Student: The target is (2Z,6E)-farnesyl diphosphate synthase from Euryarchaeota, possibly just one domain of it: MIYRFYEKILLRDLRTLPEHVCFMITEQDMLDAPGNLALAAQWCRDLGIKSATFHISTADPARLERCLPRIREVASIARLTLHYRDEKEVSGEGMDVTVAIGKSGREEIAGCVRRMAEDGVDPESVDEDLLESYLTFKYEPDLVIKTGGDHLTDFLIWQSVYSELFFLDVNWALLRKVDFLRALRDFQSRARRFGK

The binder is a nanobody that starts as: QVQLQESGGGLVQAGSSLRLACAATGSTRIASLMGWYRQAPGKQRGMVAIIYIVGVPVYADSVKGRFTISRDNAKNTVYLQMNSLKPEDTATYYCHASFRRRVRGEKVTDKYWGQGTQVTVSS

Here is the predicted structure of the unmutated complex.
Amino acid sequence: MIYRFYEKILLRDLRTLPEHVCFMITEQDMLDAPGNLALAAQWCRDLGIKSATFHISTADPARLERCLPRIREVASIARLTLHYRDEKEVSGEGMDVTVAIGKSGREEIAGCVRRMAEDGVDPESVDEDLLESYLTFKYEPDLVIKTGGDHLTDFLIWQSVYSELFFLDVNWALLRKVDFLRALRDFQSRARRFGK
Amino acid sequence: QVQLQESGGGLVQAGSSLRLACAATGSTRIASLMGWYRQAPGKQRGMVAIIYIVGVPVYADSVKGRFTISRDNAKNTVYLQMNSLKPEDTATYYCHASFRRRVRGEKVTDKYWGQGTQVTVSS
Repeated sequence: MIYRFYEKILLRDLRTLPEHVCFMITEQDMLDAPGNLALAAQWCRDLGIKSATFHISTADPARLERCLPRIREVASIARLTLHYRDEKEVSGEGMDVTVAIGKSGREEIAGCVRRMAEDGVDPESVDEDLLESYLTFKYEPDLVIKTGGDHLTDFLIWQSVYSELFFLDVNWALLRKVDFLRALRDFQSRARRFGK
Repeated sequence: QVQLQESGGGLVQAGSSLRLACAATGSTRIASLMGWYRQAPGKQRGMVAIIYIVGVPVYADSVKGRFTISRDNAKNTVYLQMNSLKPEDTATYYCHASFRRRVRGEKVTDKYWGQGTQVTVSS
């Protein structure tokens, strides 16, 4: 009852939502609370957010193989695109949810530059718009929520240059819907000040 | 307001090295792209090297192997290490930085230029 009343107050005040939310979490966050990814995806779906991305930073994606069944549960409530190592799988229907395990933004951009060279692109004509046309991950977050400290991971960093990054310094296992709704309220306040 | 401050130019003999630096001030955002362009008298300004926010560089063919671009994102600063300088490298070198943002859903690229620093390579 109390959390439902508080949730109603927060929801009433939300009028401007991000179209795409990116959660940047660590390997340890995923291991500590493997079910929380599906919960956060459900929160995004229930709010009508257009799409969400979950990036899991890890030095070795194989360490997260035991979490794949829990990640795949997202397909019961959304259209899941899962990037794991060199494989891509798509399952389910509904809201677009992308999970990317261990992908590097530097590696993606270096790949774009290599493909431009292979296509014979003149180096002097290279700019930001041309780079974007070569991207594998075209997701452009309006809001980035990062757990696990102050370091910005380089996943989607190029795509995130358009966004004012919102850093949420919380334990992933303890993240509650109310914390997510508060982050959305902060996003809304910033969007009103800068939403020309 | 973003401002670009170049340093490190000068007069050197052929075969020498120089290191250019450029800091972007007046923004809390990190530049999406930084780089160096040069213009010799009577010629159009041309790209020398650019580097994306993630540290991936692109070089003009004329400087590849001799010049190295790098950046420090915490300082919003770009560097150009110029080795094995040739008289053909004589030019005014301009720092460039791009910042991307979204305005009412539309992508906007704000481009900034430094005042330029002279590099002269004598034979």

How does it sit?

Tutor: Every structure and binding change here is a computational prediction, not an observation. Numbering runs sequentially along each chain, without an antibody scheme.

The binder's CDR2 covers a largely hydrophobic target patch including Ile109, Val126, Leu131 and Trp158, and its backbone hydrogen-bonds to target Arg106. CDR1 touches target Glu128 and Trp158. In CDR3, Arg100, Arg102 and Lys107 form salt bridges with an acidic area comprising target Asp129, Glu132 and Glu140. Framework Met47 rests against target Pro123 and Glu124.

Student: Can Leu33 to Phe with Arg101 to Val be regarded as beneficial for engaging the target?

Tutor: No, the pair is predicted to be detrimental. Leu33 in CDR1 lies against target Glu128, while Arg101 in CDR3 only grazes target Tyr162. The mutant has no reliable pose, so contacts cannot explain the loss.

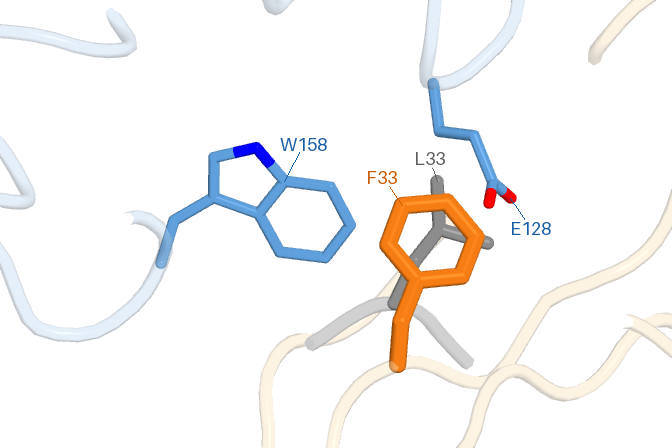
Leu33 to Phe near target Glu128 and Trp158, with the old side chain gray, the new one orange and target residues blue. Here and below, any dashes link polar atoms that lie close in one sampled model; only those that persist from model to model count as bonds in the text.

Student: How do Thr28 to Ser and Lys107 to Arg alter the interaction?

Tutor: They enhance it in the model, making this the best design so far. Position 28 in CDR1 has no lasting target contact either way. Arg107 keeps lysine's contacts with target Glu140 and Tyr162 but loses the Glu132 salt bridge. The contacts offer no clear reason for the gain.

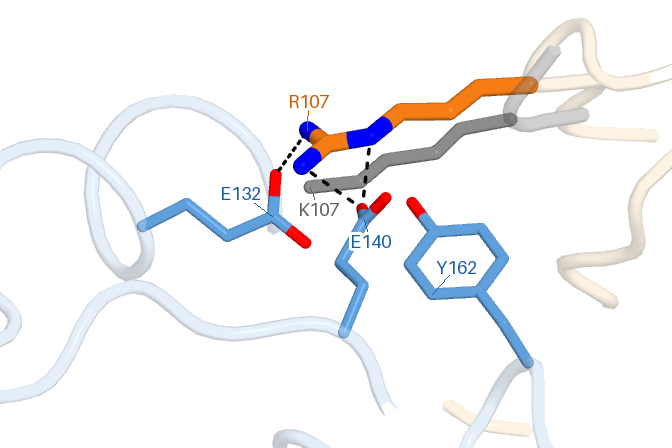
Lys107 to Arg beside target Glu132, Glu140 and Tyr162.

Student: Does Tyr52 to Phe with Arg107 back to Lys weaken or strengthen the association?

Tutor: It is predicted to strengthen it, and both mutations carry forward. Without the hydroxyl, position 52 in CDR2 loses its hydrogen bond to the backbone of target Asp127, yet stays against target Leu131 and Trp158, trading Ile109 for Val126 and Glu128. A plain ring may suit these greasy surroundings. Lys107 also regains target Glu132, so either mutation could be responsible.

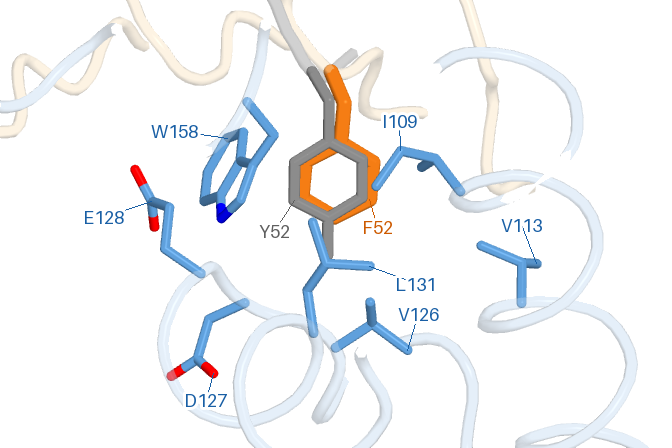
Tyr52 to Phe among target Ile109, Val126, Asp127, Leu131 and Trp158.

Student: Would swapping the best design so far for a mutant with Leu33 to Phe and Arg100 to Ile improve our hit?

Tutor: No, it is a predicted setback. Phe33 adds contact with target Asp127. Ile100 still touches target Glu128 and Tyr162 and reaches Trp158, but cannot make arginine's salt bridges to Asp129 and Glu132 or its hydrogen bond to Tyr162. Losing that charge plausibly hurts, although Phe33 has now appeared in two weaker mutants.

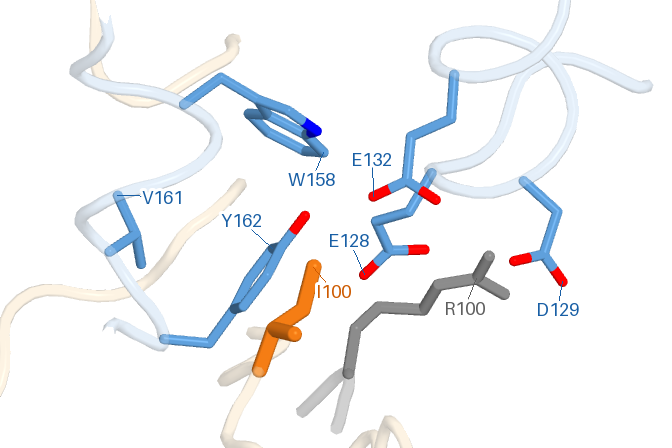
Arg100 to Ile near target Glu128, Asp129, Glu132, Trp158 and Tyr162.

Student: In what direction, if any, would Val56 to Lys and Ser98 to His move binding?

Tutor: Sharply downward, by prediction, with no trustworthy pose. Val56 in CDR2 nestles against target Arg106, Ile109, Ala110 and Val113, where lysine would bring positive charge into a greasy spot beside an arginine. Histidine might also disturb the hydrogen bond from CDR3's Ser98 to target Glu128. Both explanations are inferences.

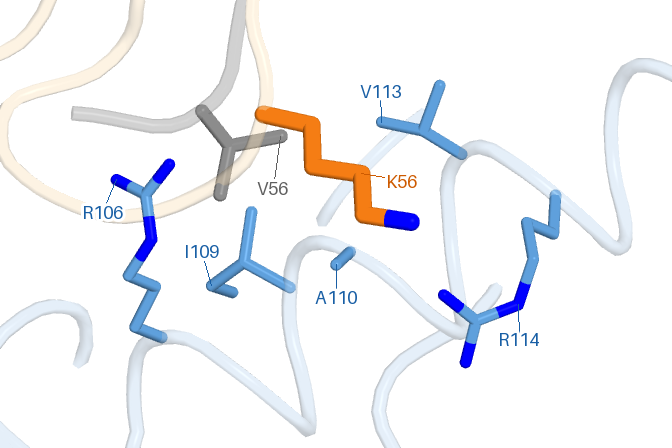
Val56 to Lys, laid onto the earlier design's pose, near target Arg106, Ile109, Ala110 and Val113.

Student: What do Ser32 to Asp and Leu33 to Ile do to the strength of the complex?

Tutor: They strengthen it greatly in the model, giving a new best design so far. In CDR1, Asp32 gives up the hydrogen bond that serine is by now making to target Glu128 and lies against Trp158. Ile33 keeps target Glu128 and adds Trp158. Binder Arg100 also gains packing and a backbone hydrogen bond with that tryptophan, while losing target Asp129. Closer gathering around Trp158 may explain the gain, though neither mutation is tested alone.

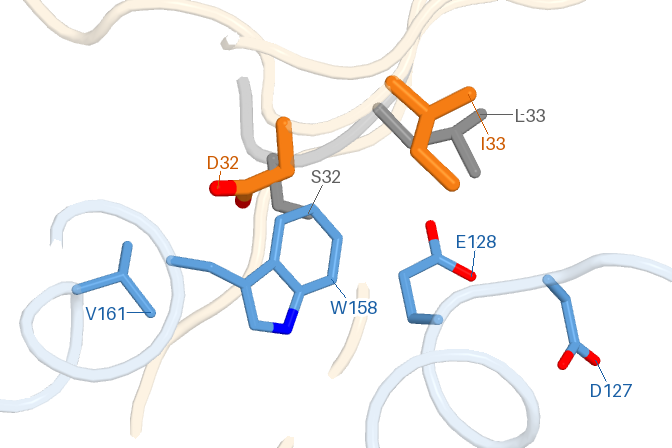
Ser32 to Asp and Leu33 to Ile beside target Glu128, Trp158 and Val161.

Student: Are Val54 to Tyr and Val56 to Trp beneficial together?

Tutor: No, they are predicted to be highly detrimental. Both CDR2 valines fit against the target helix bearing Arg106 and Ile109. Two large rings may crowd it, but the mutant's pose is too uncertain to show that.

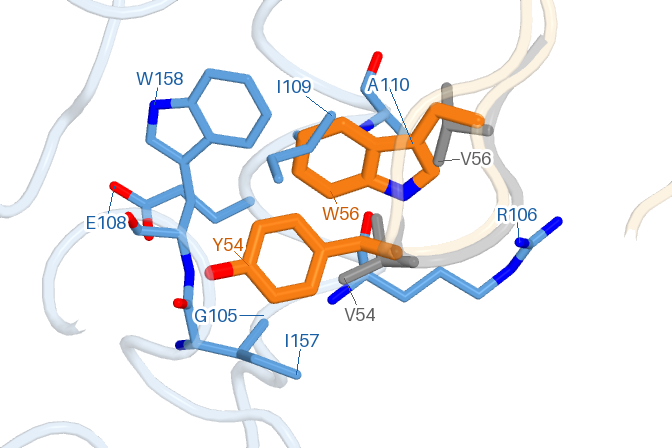
Val54 to Tyr and Val56 to Trp, laid onto the earlier design's pose, near target Arg106, Ile109, Ala110 and Trp158.

Student: How is the interaction altered by Ser98 to Gly with Arg100 to His?

Tutor: The computed interaction is greatly diminished, and no dependable pose emerges. Glycine has no side chain to bond with target Glu128. Histidine, shorter than arginine and mostly neutral, probably cannot both bridge to target Glu132 and reach the Trp158 backbone.

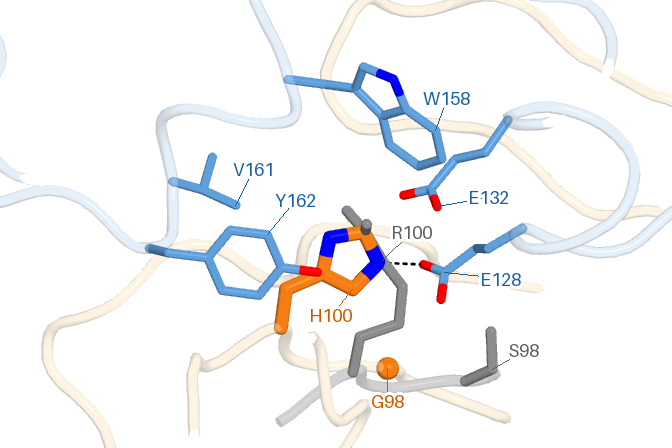
Ser98 to Gly and Arg100 to His near target Glu128, Glu132, Trp158 and Tyr162.

Student: Do Gly55 to Asp and Ser98 to Asn weaken or strengthen the association?

Tutor: Neither, according to the prediction, so they are not kept. Position 55 in CDR2 bonds to target Arg106 through its backbone, which aspartate preserves. Asn98 retains the hydrogen bond to target Glu128, suggesting that another small polar side chain can do serine's job.

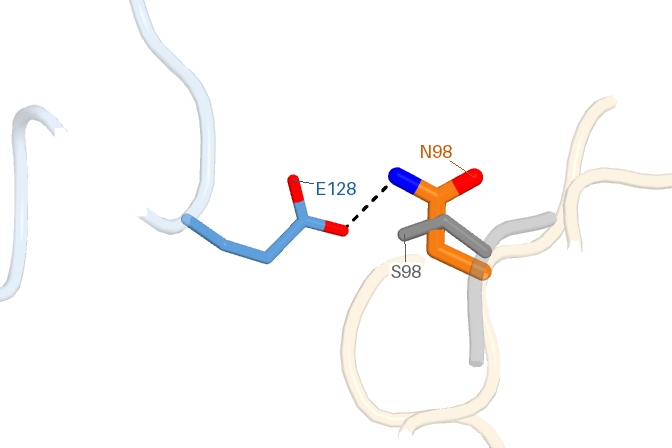
Ser98 to Asn beside target Glu128.

Student: Would switching to Asp32 to Thr with Lys107 to Trp give us a better hit?

Tutor: No, the model shows a large setback. Thr32 keeps target Trp158, hydrogen-bonds to Glu128 and touches Val161 and Tyr162. Trp107 replaces the salt bridge to target Glu140 with a hydrogen bond. Meanwhile, binder Arg100 loses its hold on target Trp158 and Val161, which may outweigh the added contacts.

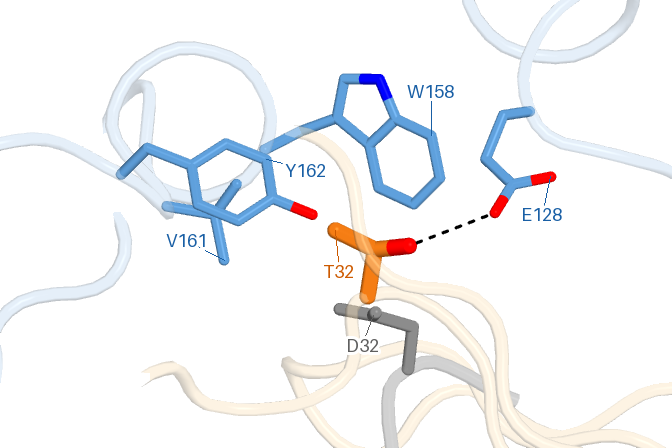
Asp32 to Thr near target Glu128, Trp158, Val161 and Tyr162.

Student: Which way, if any, do Ile50 to Leu and Tyr59 to Ile move binding?

Tutor: Predicted binding stays about put, and neither is adopted. In CDR2, Leu50 only brushes target Val126, which isoleucine rests against, and position 59 skims target Pro123 with either side chain. These contacts seem to have some slack.

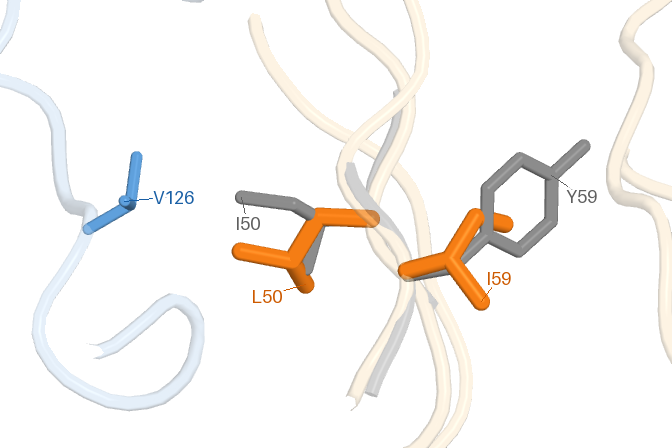
Ile50 to Leu and Tyr59 to Ile, with target Val126.

Student: What happens to the strength of the complex with Arg29 to Tyr and Arg102 to Gly?

Tutor: Nothing notable is predicted, so the best design so far stands. Position 29 in CDR1 loses only a faint touch on target Val161. Gly102 gives up the salt bridge to target Glu140 and most contact with Tyr162, but binder Arg104 picks up target Asp142, perhaps compensating.

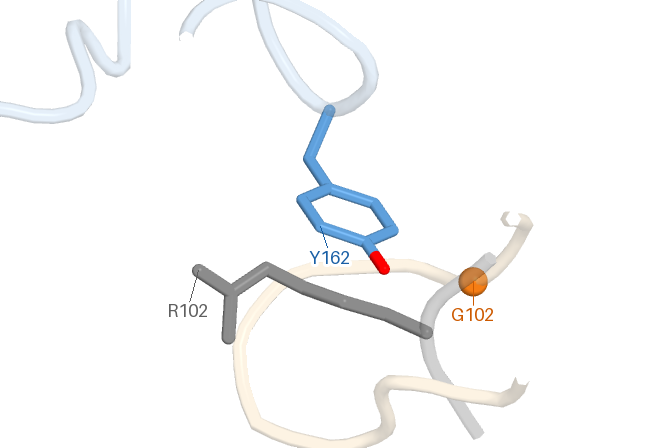
Arg102 to Gly near target Tyr162, with the old binder laid onto the new pose.

Student: Can Val54 to Phe with Lys107 to Arg be considered beneficial?

Tutor: No, the model finds it detrimental. Phe54 keeps valine's contacts and adds target Gly105, Asp154 and Ile157, while Arg107 adds a salt bridge to target Glu132. Binder Ile33 does lose target Trp158, a possible cost, but the contacts don't settle the cause.

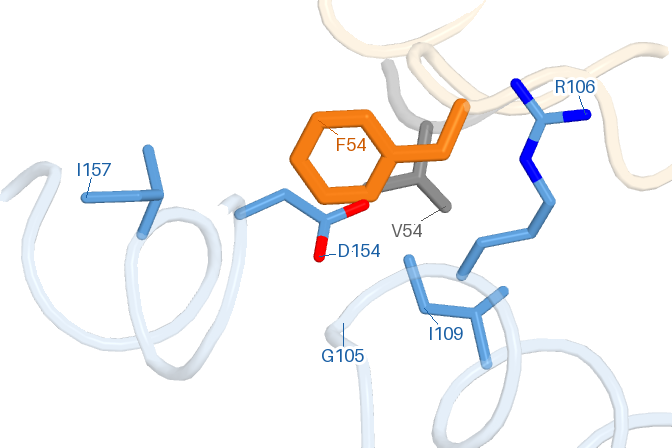
Val54 to Phe among target Gly105, Arg106, Ile109, Asp154 and Ile157.

Student: And how does Asp32 back to Ser with Lys107 to Arg alter the interaction?

Tutor: It is greatly diminished in the prediction. Ser32 hydrogen-bonds to target Glu128 and touches Trp158 and Val161, and Arg107 bridges to both target Glu132 and Glu140. Yet binder Arg100 loses its packing and backbone bond with target Trp158, as in the Thr32 mutant. A hydroxyl at 32 may favor a poorer arrangement, although both mutants also change position 107.

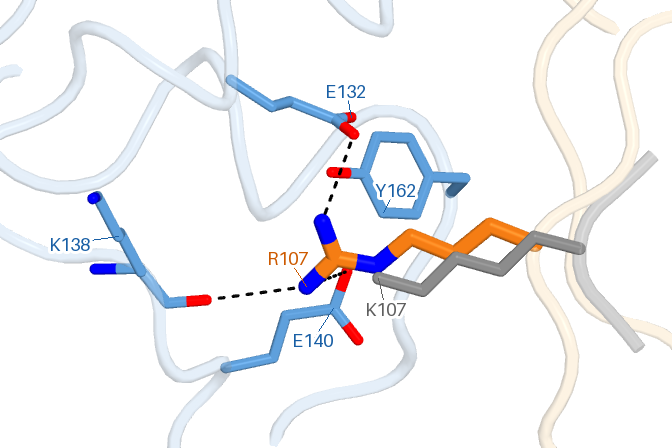
Lys107 to Arg near target Glu132, Lys138, Glu140 and Tyr162.

Student: Is the association weakened or strengthened by Asp32 to Gln with Gly55 to Thr?

Tutor: Neither; predicted binding is about the same, so these are left out. Gln32 lies against target Trp158 and Val161. Thr55 keeps the backbone bond to target Arg106 and adds another hydrogen bond to it. Binder Arg100 loses its bond to the target Trp158 backbone but retains the packing, and gains polar contacts with Asp129 and Tyr162. So neither that backbone bond nor a negative charge at 32 appears essential.

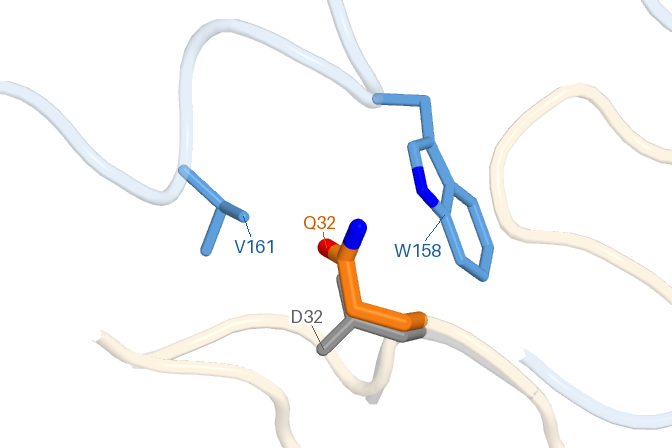
Asp32 to Gln beside target Trp158 and Val161.

Student: Which design is best overall?

Tutor: The one carrying Thr28 to Ser, Ser32 to Asp, Leu33 to Ile and Tyr52 to Phe. It is predicted to bind far better than the start, with moderate confidence in its interface: QVQLQESGGGLVQAGSSLRLACAATGSSRIADIMGWYRQAPGKQRGMVAIIFIVGVPVYADSVKGRFTISRDNAKNTVYLQMNSLKPEDTATYYCHASFRRRVRGEKVTDKYWGQGTQVTVSS

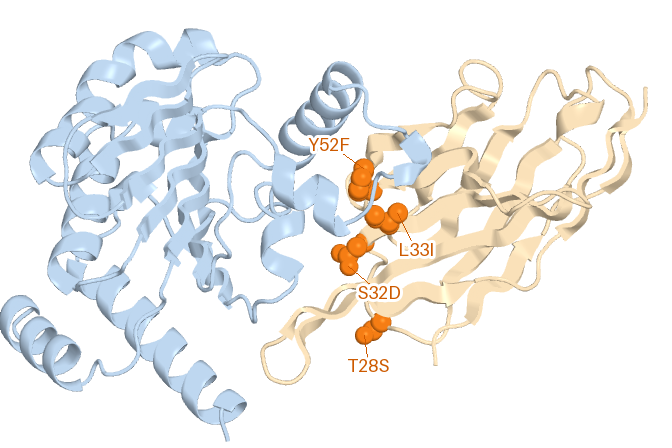
The final complex, with the target pale blue, the binder pale orange and side chains that differ from the start as orange spheres.

Student: What does this target want from a binder?

Tutor: The predictions favor surrounding target Trp158 with the binder's Asp32, Ile33, Phe52 and Arg100, with glutamine apparently tolerated at 32. They favor compact hydrophobic side chains at binder positions 54 and 56 against the target's Ile109 helix, backbone bonds from 54 and 55 to target Arg106, and serine or asparagine at 98 for target Glu128. Facing target Glu132 and Glu140, they favor positive charge at 100 and probably 107, while Arg102 looks more dispensable.

Because the mutations come in pairs, individual blame is uncertain. Still, the predictions argue against large rings at binder positions 33, 54 and 56, lysine at 56, histidine or glycine at 98, replacing Arg100, and serine or threonine at 32 alongside a change at 107. Extra contacts elsewhere do not appear to make up for loosening the hold on target Trp158.